Biochemist: The target is the recombination protein RecR from Spirochaetota: MKNSETIIDVLIKNFSSLPGIGRKSAARIVYHLLKEDSFFTDNLSDNIKKLKETIKPCPVCGCYTDAHECGICSDATRNKKLLCVVENPQDIDIIESTGAFDGYYHVLMGLLSPIDGIGPEKLNVYPLISRIEKGEVEELIFALNPSVEGETTALYIQKMLENRGIHIKVTRLASGLPVGGDLEYVDRMTLTRSLLGRTSI

The starting design is a nanobody of 117 residues: QVQLQESGGGLVQPGGSLRLSCAASGSVSDILMMGWYRQAPGKQRELVAAIYLDVVKDYADSVKGRFTISRDNAKNTVYLQMNSLKPEDTAVYYCTAYLLLDSEQYWGQGTQVTVSS

Backbone model:
């Protein structure tokens, strides 16, 4: 069997295990790499290795950083009373681009999903609880997708805080109509939540 | 070790109602999710309804508005109220539970539901 599995076969398996890449696409990638010069392939290989060596989770919030703490956690000018919970590190960049939030973040690295075998031990839930117990946070803001998994995760965290006697303000992002959007194309759940969450002018 | 026992299946006419029950026994602390899947002959098992942390409910599109899931924590029992039953609902219904500590999904033996004139 060893003689029947080439490095081409090994790499096809490796790439096909990546999200969104099937065996045909993986094969095209591998054969493309065979056509490239060695500078390209050496640089790619070195950068993949360097990624894992230099990028680590921030010990405070769990986002990816090449420093001791991420730039947000080390920024003492931010509002220590506000903690925004996000699913993935890239969600931080999205919220930061609005310029509307001046608190800190916590990255869960996923959501609870029993169907996929994902419990709280595979997520940054317990570190979140510990962080809140230190007593500076006054509002916990959930910026999670409004899915079954997102709702379950938010509720689980709320129950853990309640069981520990921690009573802080818990909020989530409001649902609203897209700016410039046409009501005809808004899904019914979004429209319902917008009506229920209407505000004064 | 968790054991799941379904009951309440049977034969019913179209438009009728049934209530399925599933009792969990054994080491049943810290259940994250309980729910129901179904499998018709020649088809894959599909989610029907699930309840997470006794509050968050999820339903297949084909049963929304007709089926209701609920849980009695004191009895560790989940219920599926099935109204306005259609022949397409005919299947073996399986209870399932996911426990936090095990990170394991447990299954019952199934109960037959048949919707026929």
């Amino acid at each position: 069997m060893k003689n029947s599995e080439t490095i081409i076969d090994v790499l096809i398996k490796n790439f096909s295990s990546l999200p969104g890449i099937g065996r045909k696409s993986a094969a095209r990638i591998v054969y493309h790499l065979l056509k490239e010069d060695s500078f390209f392939t050496d640089n790619l290989s070195d950068n993949i290795k360097k990624l894992k060596e230099t990028i680590k989770p921030c010990p405070v919030c769990g986002c990816y950083t090449d420093a001791h703490e991420c730039g947000i956690c080390s920024d003492a000018t931010r509002n220590k009373k506000l903690l925004c919970v996000v699913e993935n590190p890239q969600d931080i960049d999205i919220i930061e681009s609005t310029g509307a939030f001046d608190g800190y973040y916590h990255v869960l690295m996923g959501l609870l999903s029993p169907i996929d075998g994902i419990g709280p031990e595979k997520l940054n839930v317990y570190p979140l609880i510990s962080r809140i117990e230190k007593g500076e946070v006054e509002e916990l803001i959930f910026a999670l997708n409004p899915s079954v998994e997102g709702e379950t995760t938010a509720l689980y965290i709320q129950k853990m805080l309640e069981n520990r006697g921690i009573h802080i303000k818990v909020t989530r992002l409001a649902s609203g109509l897209p700016v410039g959007g046409d009501l005809e194309y808004v899904d019914r759940m979004t429209l319902t939540r917008s009506l229920l969450g209407r505000t004064s002018i | 070790q968790v054991q799941l026992q379904e009951s309440g299946g049977g034969l019913v006419q179209p438009g009728g109602s049934l209530r399925l029950s599933c009792a969990a026994s054994g080491s049943v602390s810290d259940i994250l999710m309980m729910g129901w899947y179904r499998q018709a002959p020649g088809k894959q098992r599909e989610l029907v309804a699930a309840i997470y942390l006794d509050v968050v409910k999820d339903y297949a599109d084909s049963v929304k508005g007709r089926f209701t899931i609920s849980r009695d924590n004191a009895k560790n029992t989940v219920y599926l109220q099935m109204n306005s039953l259609k022949p397409e609902d005919t299947a073996v219904y399986y209870c399932t539970a996911y426990l936090l500590l095990d990170s394991e999904q447990y299954w019952g033996q199934g109960t037959q539901v048949t919707v026929s004139s």

How does it sit on RecR?

Structural biologist: The prediction finds no definite placement for it. All structures and binding verdicts here come from computed models of the interface, not from measurement. Residues are numbered sequentially along each chain, not by an antibody scheme. Each round mutates the best nanobody so far, called the template.

Biochemist: Round 1 changes Leu100 to Ile, in CDR3. What happens?

Structural biologist: Leu100 has no reliable contacts to describe. The variant comes out ahead in the prediction and becomes the template. It now has a defined pose, with Ile100 against RecR's Pro120 and Tyr156. Isoleucine branches close to the backbone, which may steady this version of the loop beside those rings.

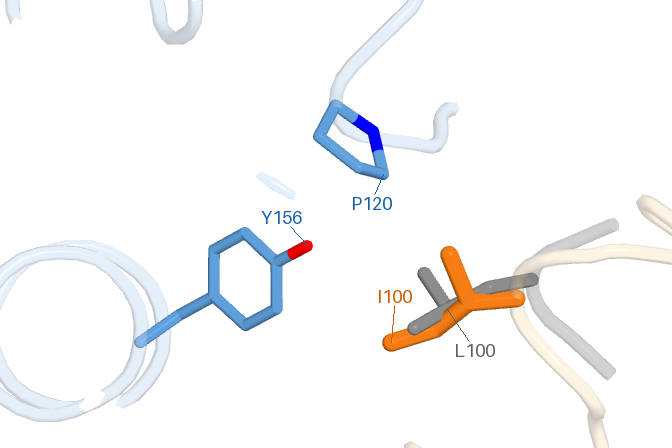
Leu100 to Ile, with the old side chain gray, the new one orange, and target residues Pro120 and Tyr156 blue. Here and below, any dashes link polar atoms that lie close in one sampled model; the description keeps to bonds found in a majority of the models.

Biochemist: Round 2 pairs Leu53 to Ala, in CDR2, with Leu101 to Glu, in CDR3.

Structural biologist: Leu53 lies against the target's Thr152, Leu155 and Tyr156, and its backbone hydrogen-bonds to Lys159. Leu101 has no consistent partner. Predicted affinity falls sharply, and the pose becomes uncertain. Alanine may be too small to cover that helical surface, though the two mutations aren't separated here.

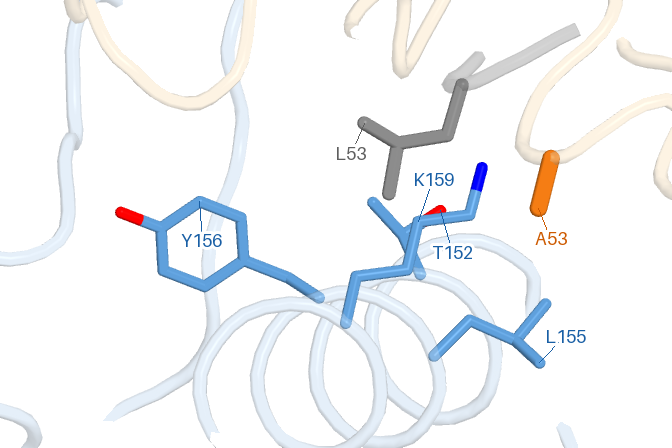
Leu53 to Ala, with target Thr152, Leu155, Tyr156 and Lys159.

Biochemist: What about round 3, with Tyr98 to Trp, Leu101 to Asp and Ser103 to Gly, all in CDR3?

Structural biologist: Tyr98 rests on a target loop at Pro114 and Gly117, Ser103 hydrogen-bonds to RecR's Glu121, and Leu101 is unengaged. This variant is predicted to bind far worse, with no dependable placement. Tryptophan could crowd the target loop, or glycine could loosen CDR3.

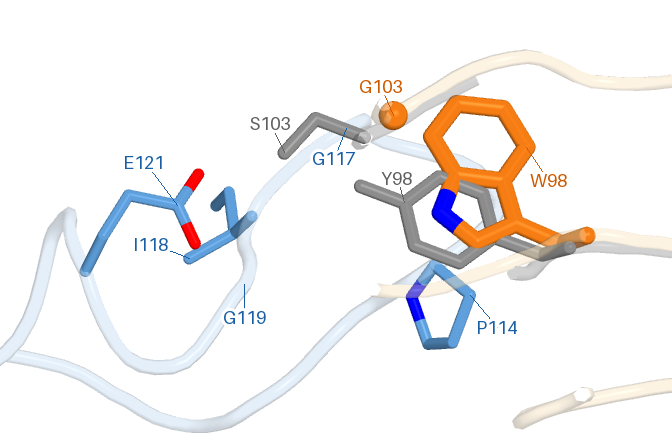
Tyr98 to Trp and Ser103 to Gly, with target Pro114, Gly117 and Glu121.

Biochemist: Round 4 is Leu32 to Phe, in CDR1.

Structural biologist: Leu32 touches RecR's Leu112 and Pro114. Computed binding is about level, so the template stays. Phe32 lies instead on the target's Thr152, Leu155 and Tyr156. The nanobody gains contacts through Leu47 and Ile100 but loses some through Met33, Tyr52 and Leu53, so the changes may cancel.

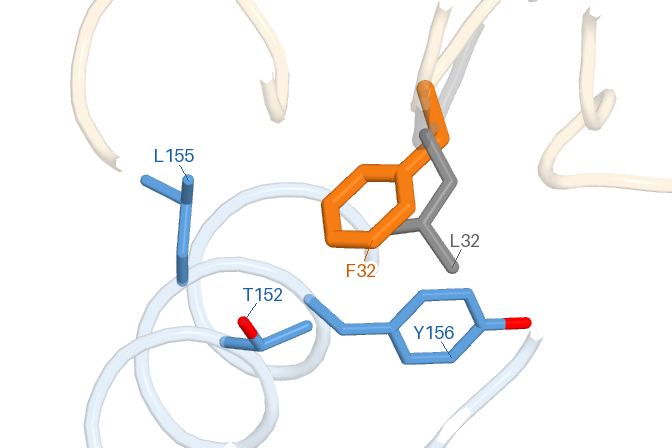
Leu32 to Phe, with the old binder laid onto the new pose beside target Thr152, Leu155 and Tyr156.

Biochemist: Round 5 combines Tyr52 to Leu, in CDR2, with Tyr98 to Phe.

Structural biologist: Tyr52 spans the target's Pro114, Val148 and Thr152, while Tyr98 meets Pro114 and Gly117. The pair comes out far behind in the prediction, without a settled pose. Losing the ring at 52, the hydroxyl at 98, or both could be responsible.

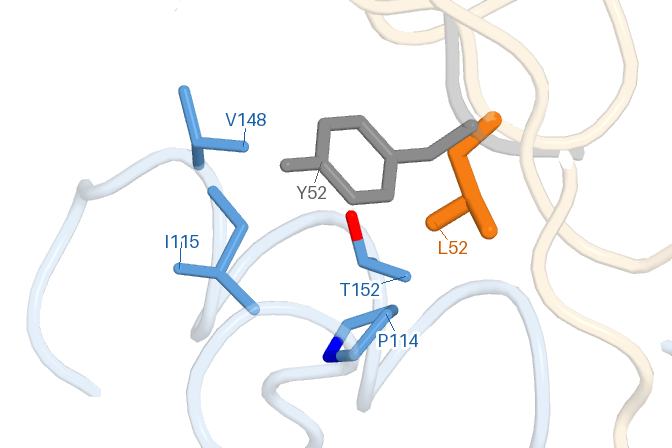
Tyr52 to Leu, overlaid on the earlier pose with target Pro114, Ile115, Val148 and Thr152.

Biochemist: And Val28 to Ile, in round 6?

Structural biologist: This CDR1 valine makes no lasting contact with RecR. Predicted affinity hardly moves, and the mutation isn't kept. Isoleucine finds no partner either, probably because the position lies outside the interface.

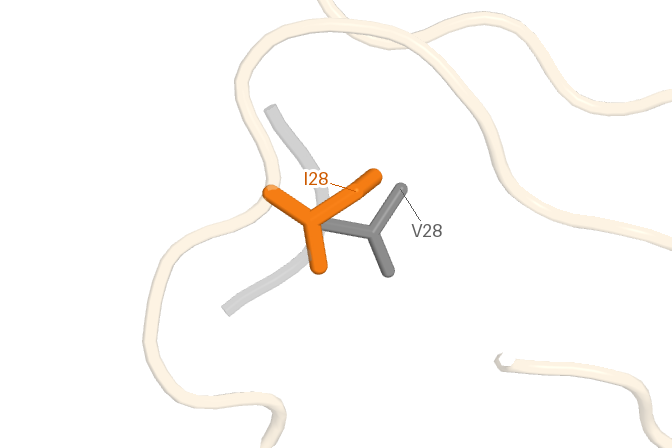
Val28 to Ile, with no target residue near enough to draw.

Biochemist: Round 7 makes Tyr52 to His and Val55 to Met, both in CDR2.

Structural biologist: Tyr52 bridges RecR's Pro114, Val148 and Thr152, and Val55 touches its Leu155. Computed binding goes down steeply, and no clear pose remains. The smaller, more polar histidine may suit that largely nonpolar patch poorly, but the longer methionine could also interfere.

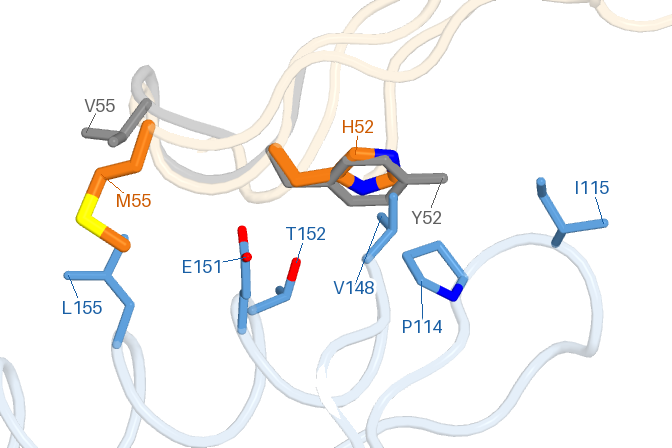
Tyr52 to His and Val55 to Met, overlaid on the earlier pose with target Pro114, Val148, Thr152 and Leu155.

Biochemist: Round 8 has Tyr98 to Trp with Ser103 to Thr.

Structural biologist: Tyr98 covers the target's Pro114 and Gly117, and Ser103 bonds to its Glu121. The variant is predicted to bind much worse and can't be placed reliably. Threonine keeps a hydroxyl, so suspicion leans toward the bulky tryptophan, without proof.

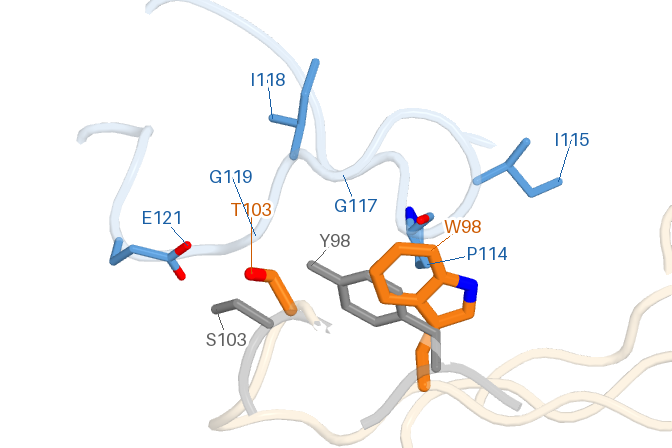
Tyr98 to Trp and Ser103 to Thr, with target Pro114, Gly117 and Glu121.

Biochemist: Round 9 is Tyr98 to Met alone.

Structural biologist: That replaces the ring lying on RecR's Pro114 and Gly117. Predicted affinity falls a long way, and the defined pose is lost. Here position 98 is responsible. Since the tryptophan and phenylalanine variants also fare badly, the loop may favor tyrosine's particular shape and hydroxyl.

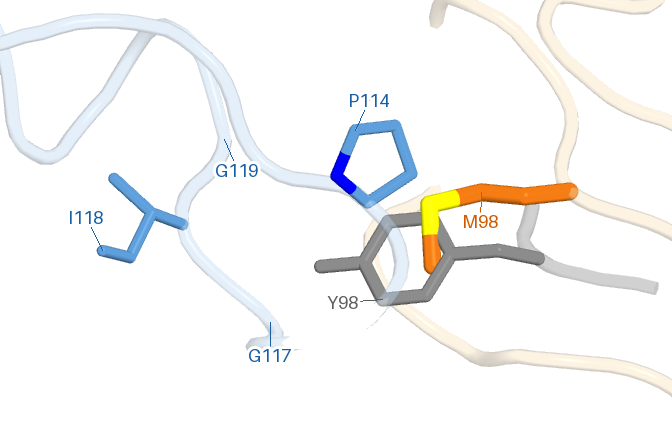
Tyr98 to Met, with target Pro114, Gly117, Ile118 and Gly119.

Biochemist: Round 10 brings Leu32 to Phe, Val56 to Ala and Tyr98 to Glu.

Structural biologist: On the target, Leu32 meets Leu112 and Pro114, CDR2's Val56 meets Val148 and Glu151, and Tyr98 meets Pro114 and Gly117. This comes out far behind in the prediction, with no trustworthy pose. Trading Tyr98's ring for a charge is the likeliest cause, given round 9.

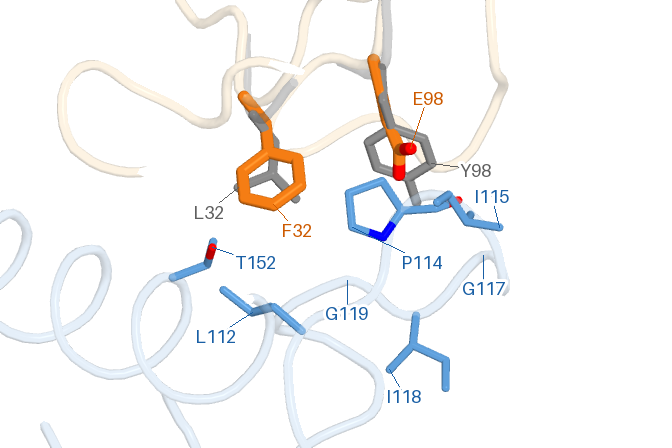
Leu32 to Phe and Tyr98 to Glu, overlaid on the earlier pose with target Leu112, Pro114, Gly117 and Thr152.

Biochemist: In round 11, it's Val56 to Ile, Ile100 to Leu and Leu101 to Glu.

Structural biologist: Val56 contacts RecR's Val148 and Glu151, Ile100 contacts its Pro120 and Tyr156, and Leu101 has no regular partner. Computed binding goes up, and all three mutations enter the template. Ile56 reaches the target's Glu151, Thr152 and Leu155, Leu100 keeps isoleucine's partners, and Glu101 stays unengaged. Fuller packing at 56 is plausible but not isolated. Evidently the pose doesn't require isoleucine at 100 in this background.

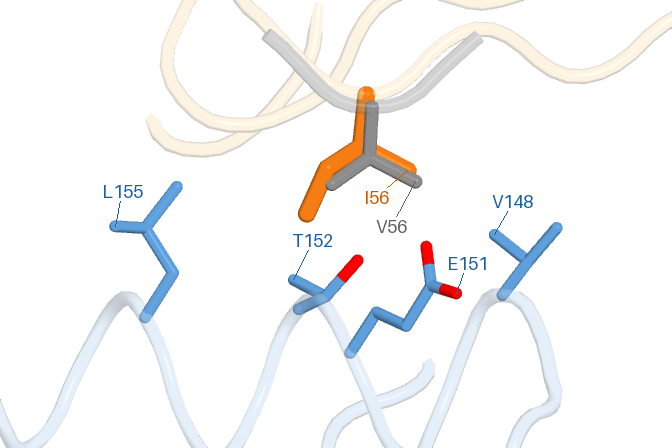
Val56 to Ile, with target Val148, Glu151, Thr152 and Leu155.

Biochemist: Round 12 tries Val55 to Ile, Ile56 to Ala and Glu101 to Asp.

Structural biologist: Val55 and Ile56 share the target's Leu155, Ile56 also touches Glu151 and Thr152, and Glu101 is free. Predicted affinity is much the same, so nothing is carried forward. The pose differs, however: Ile55 lies on RecR's Leu112, Pro114, Gly117 and Ile118, and Ala56 on its Leu112, Pro120 and Tyr156. Asp101 remains free. The new packing may compensate for the old.

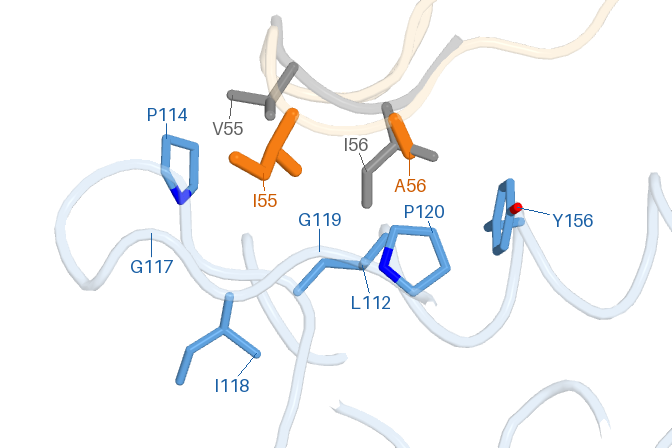
Ile56 to Ala and Val55 to Ile, with the old binder laid onto the new pose beside target Leu112, Pro114, Pro120 and Tyr156.

Biochemist: What does Leu53 to Ser do in round 13?

Structural biologist: Leu53 covers RecR's Thr152, Leu155 and Tyr156. With serine, the nanobody is predicted to bind far worse and loses its clear placement. Together with the alanine variant, this suggests that the patch needs a sizeable hydrophobic side chain.

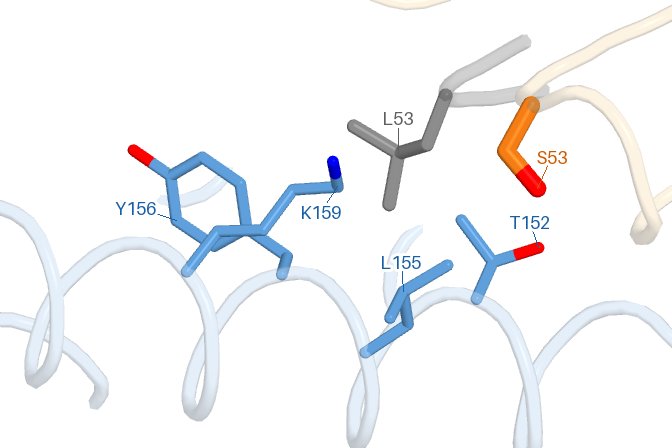
Leu53 to Ser, overlaid on the earlier pose with target Thr152, Leu155, Tyr156 and Lys159.

Biochemist: Round 14 joins Leu32 to Phe with Ser103 to Gly.

Structural biologist: Leu32 now touches the target's Pro114, and Ser103 hydrogen-bonds to its Glu121. Computed binding holds roughly steady, and the template stands. Phe32 moves onto RecR's Thr152, Leu155 and Tyr156, while Gly103 has no stable contact. Leu100 gains the target's Lys159, and Glu101 gains a backbone hydrogen bond to Tyr126 and a salt bridge with Arg164. Losses at nanobody positions 33, 52, 53 and 103 may offset these.

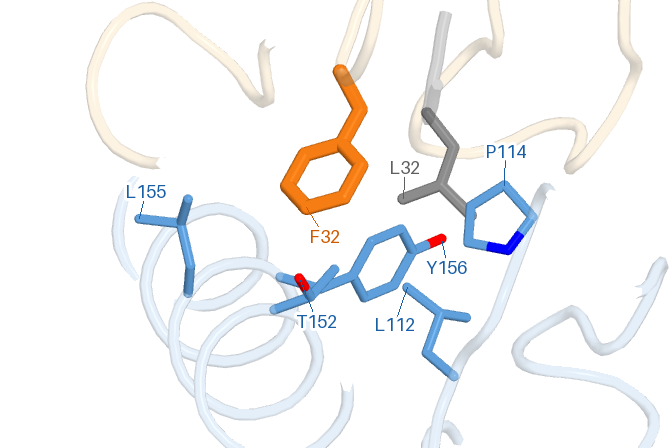
Leu32 to Phe, with target Leu112, Pro114, Thr152, Leu155 and Tyr156.

Biochemist: Round 15 joins Leu32 to Phe with Asp102 to Ser.

Structural biologist: Leu32 sits on RecR's Pro114, and CDR3's Asp102 has no persistent partner. Predicted affinity rises, making this the template. The pose shifts, with Phe32 on the target's Thr152, Leu155 and Tyr156. Leu100 gains a backbone hydrogen bond to that tyrosine and leans on RecR's Lys159 and Met160, while the nanobody's Met33, Tyr52 and Leu53 give up some packing. Ser102 doesn't engage RecR, and Phe32 alone is neutral in round 4, so the contacts don't fully explain the gain.

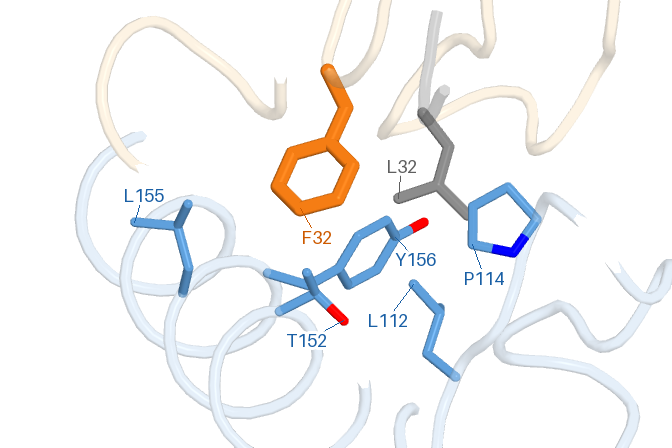
Leu32 to Phe, with target Leu112, Pro114, Thr152, Leu155 and Tyr156.

Biochemist: Round 16 is Ser103 to Ile.

Structural biologist: In this pose, Ser103 touches the target's Pro120 and hydrogen-bonds to Tyr126. The variant comes out behind in the prediction and is dropped. Ile103 rests against RecR's Glu121, and Glu101 trades its hydrogen bond with the target's Asn163 for contact with Met160. Glycine is tolerated in round 14, so added bulk may matter more than the missing hydroxyl.

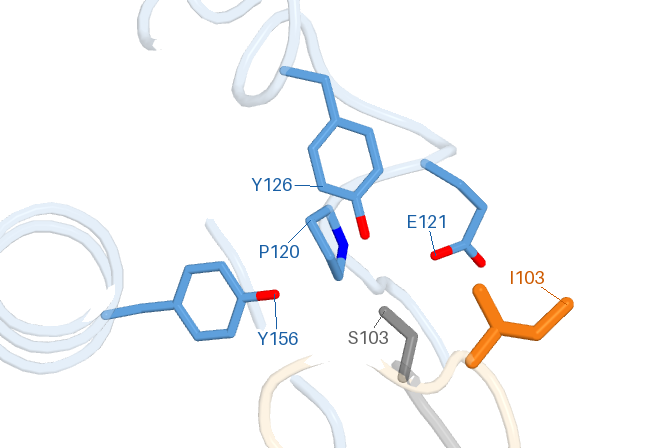
Ser103 to Ile, with target Pro120, Glu121, Tyr126 and Tyr156.

Biochemist: Round 17 changes Asp58 to Lys, in CDR2.

Structural biologist: Asp58 lies against RecR's Val148. Computed binding is essentially unchanged, so aspartate stays. Lys58 keeps that contact and forms a salt bridge with the target's Glu149, while Val55 leaves RecR's Leu155. The bridge may barely repay the cost of taking water away from its charges.

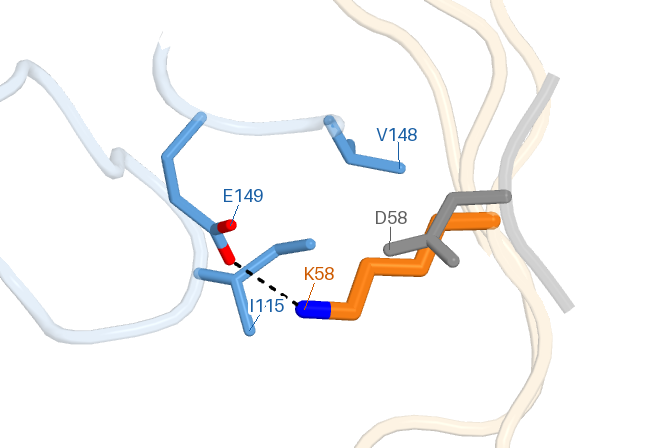
Asp58 to Lys, with target Ile115, Val148 and Glu149.

Biochemist: Which design is best overall?

Structural biologist: The template from round 15: QVQLQESGGGLVQPGGSLRLSCAASGSVSDIFMMGWYRQAPGKQRELVAAIYLDVIKDYADSVKGRFTISRDNAKNTVYLQMNSLKPEDTAVYYCTAYLLESSEQYWGQGTQVTVSS

It carries Leu32 to Phe, Val56 to Ile, Leu101 to Glu and Asp102 to Ser, with position 100 back at leucine. It is predicted to bind far better than the start, although confidence in its interface is only moderate.

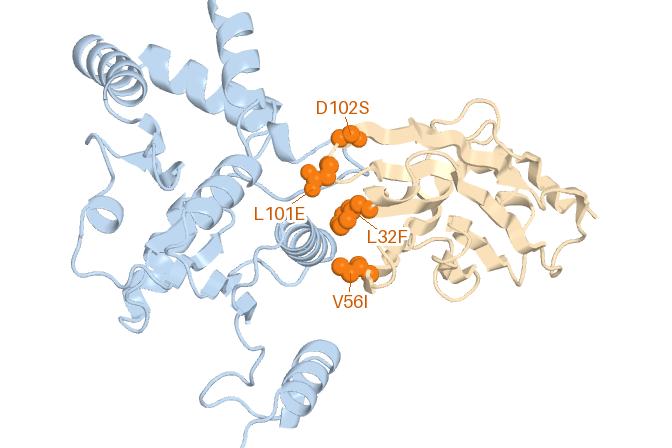
The final complex, with the target pale blue, the binder pale orange and side chains that differ from the start as orange spheres.

Biochemist: So what does this target want from a binder?

Structural biologist: The predictions favor hydrophobic and aromatic cover for RecR's helical face around Thr152, Leu155 and Tyr156, supplied by Phe32, Leu53, Val55, Ile56 and Leu100. On the neighboring target loop, they favor tyrosines at 52 and 98 against Pro114, with framework Leu47 on Ile115. Polar residues complete the modelled interface: Glu101 pairs with RecR's Asn163 and Arg164, and the small Ser103 with its Tyr126.

The clearest things to avoid are replacing Tyr98, making position 53 small or polar, and putting a bulky hydrophobic residue at 103. Tyr52 also looks worth keeping, though it is never mutated alone. An added salt bridge need not raise predicted affinity, so judge each new contact alongside what the rest of the interface loses.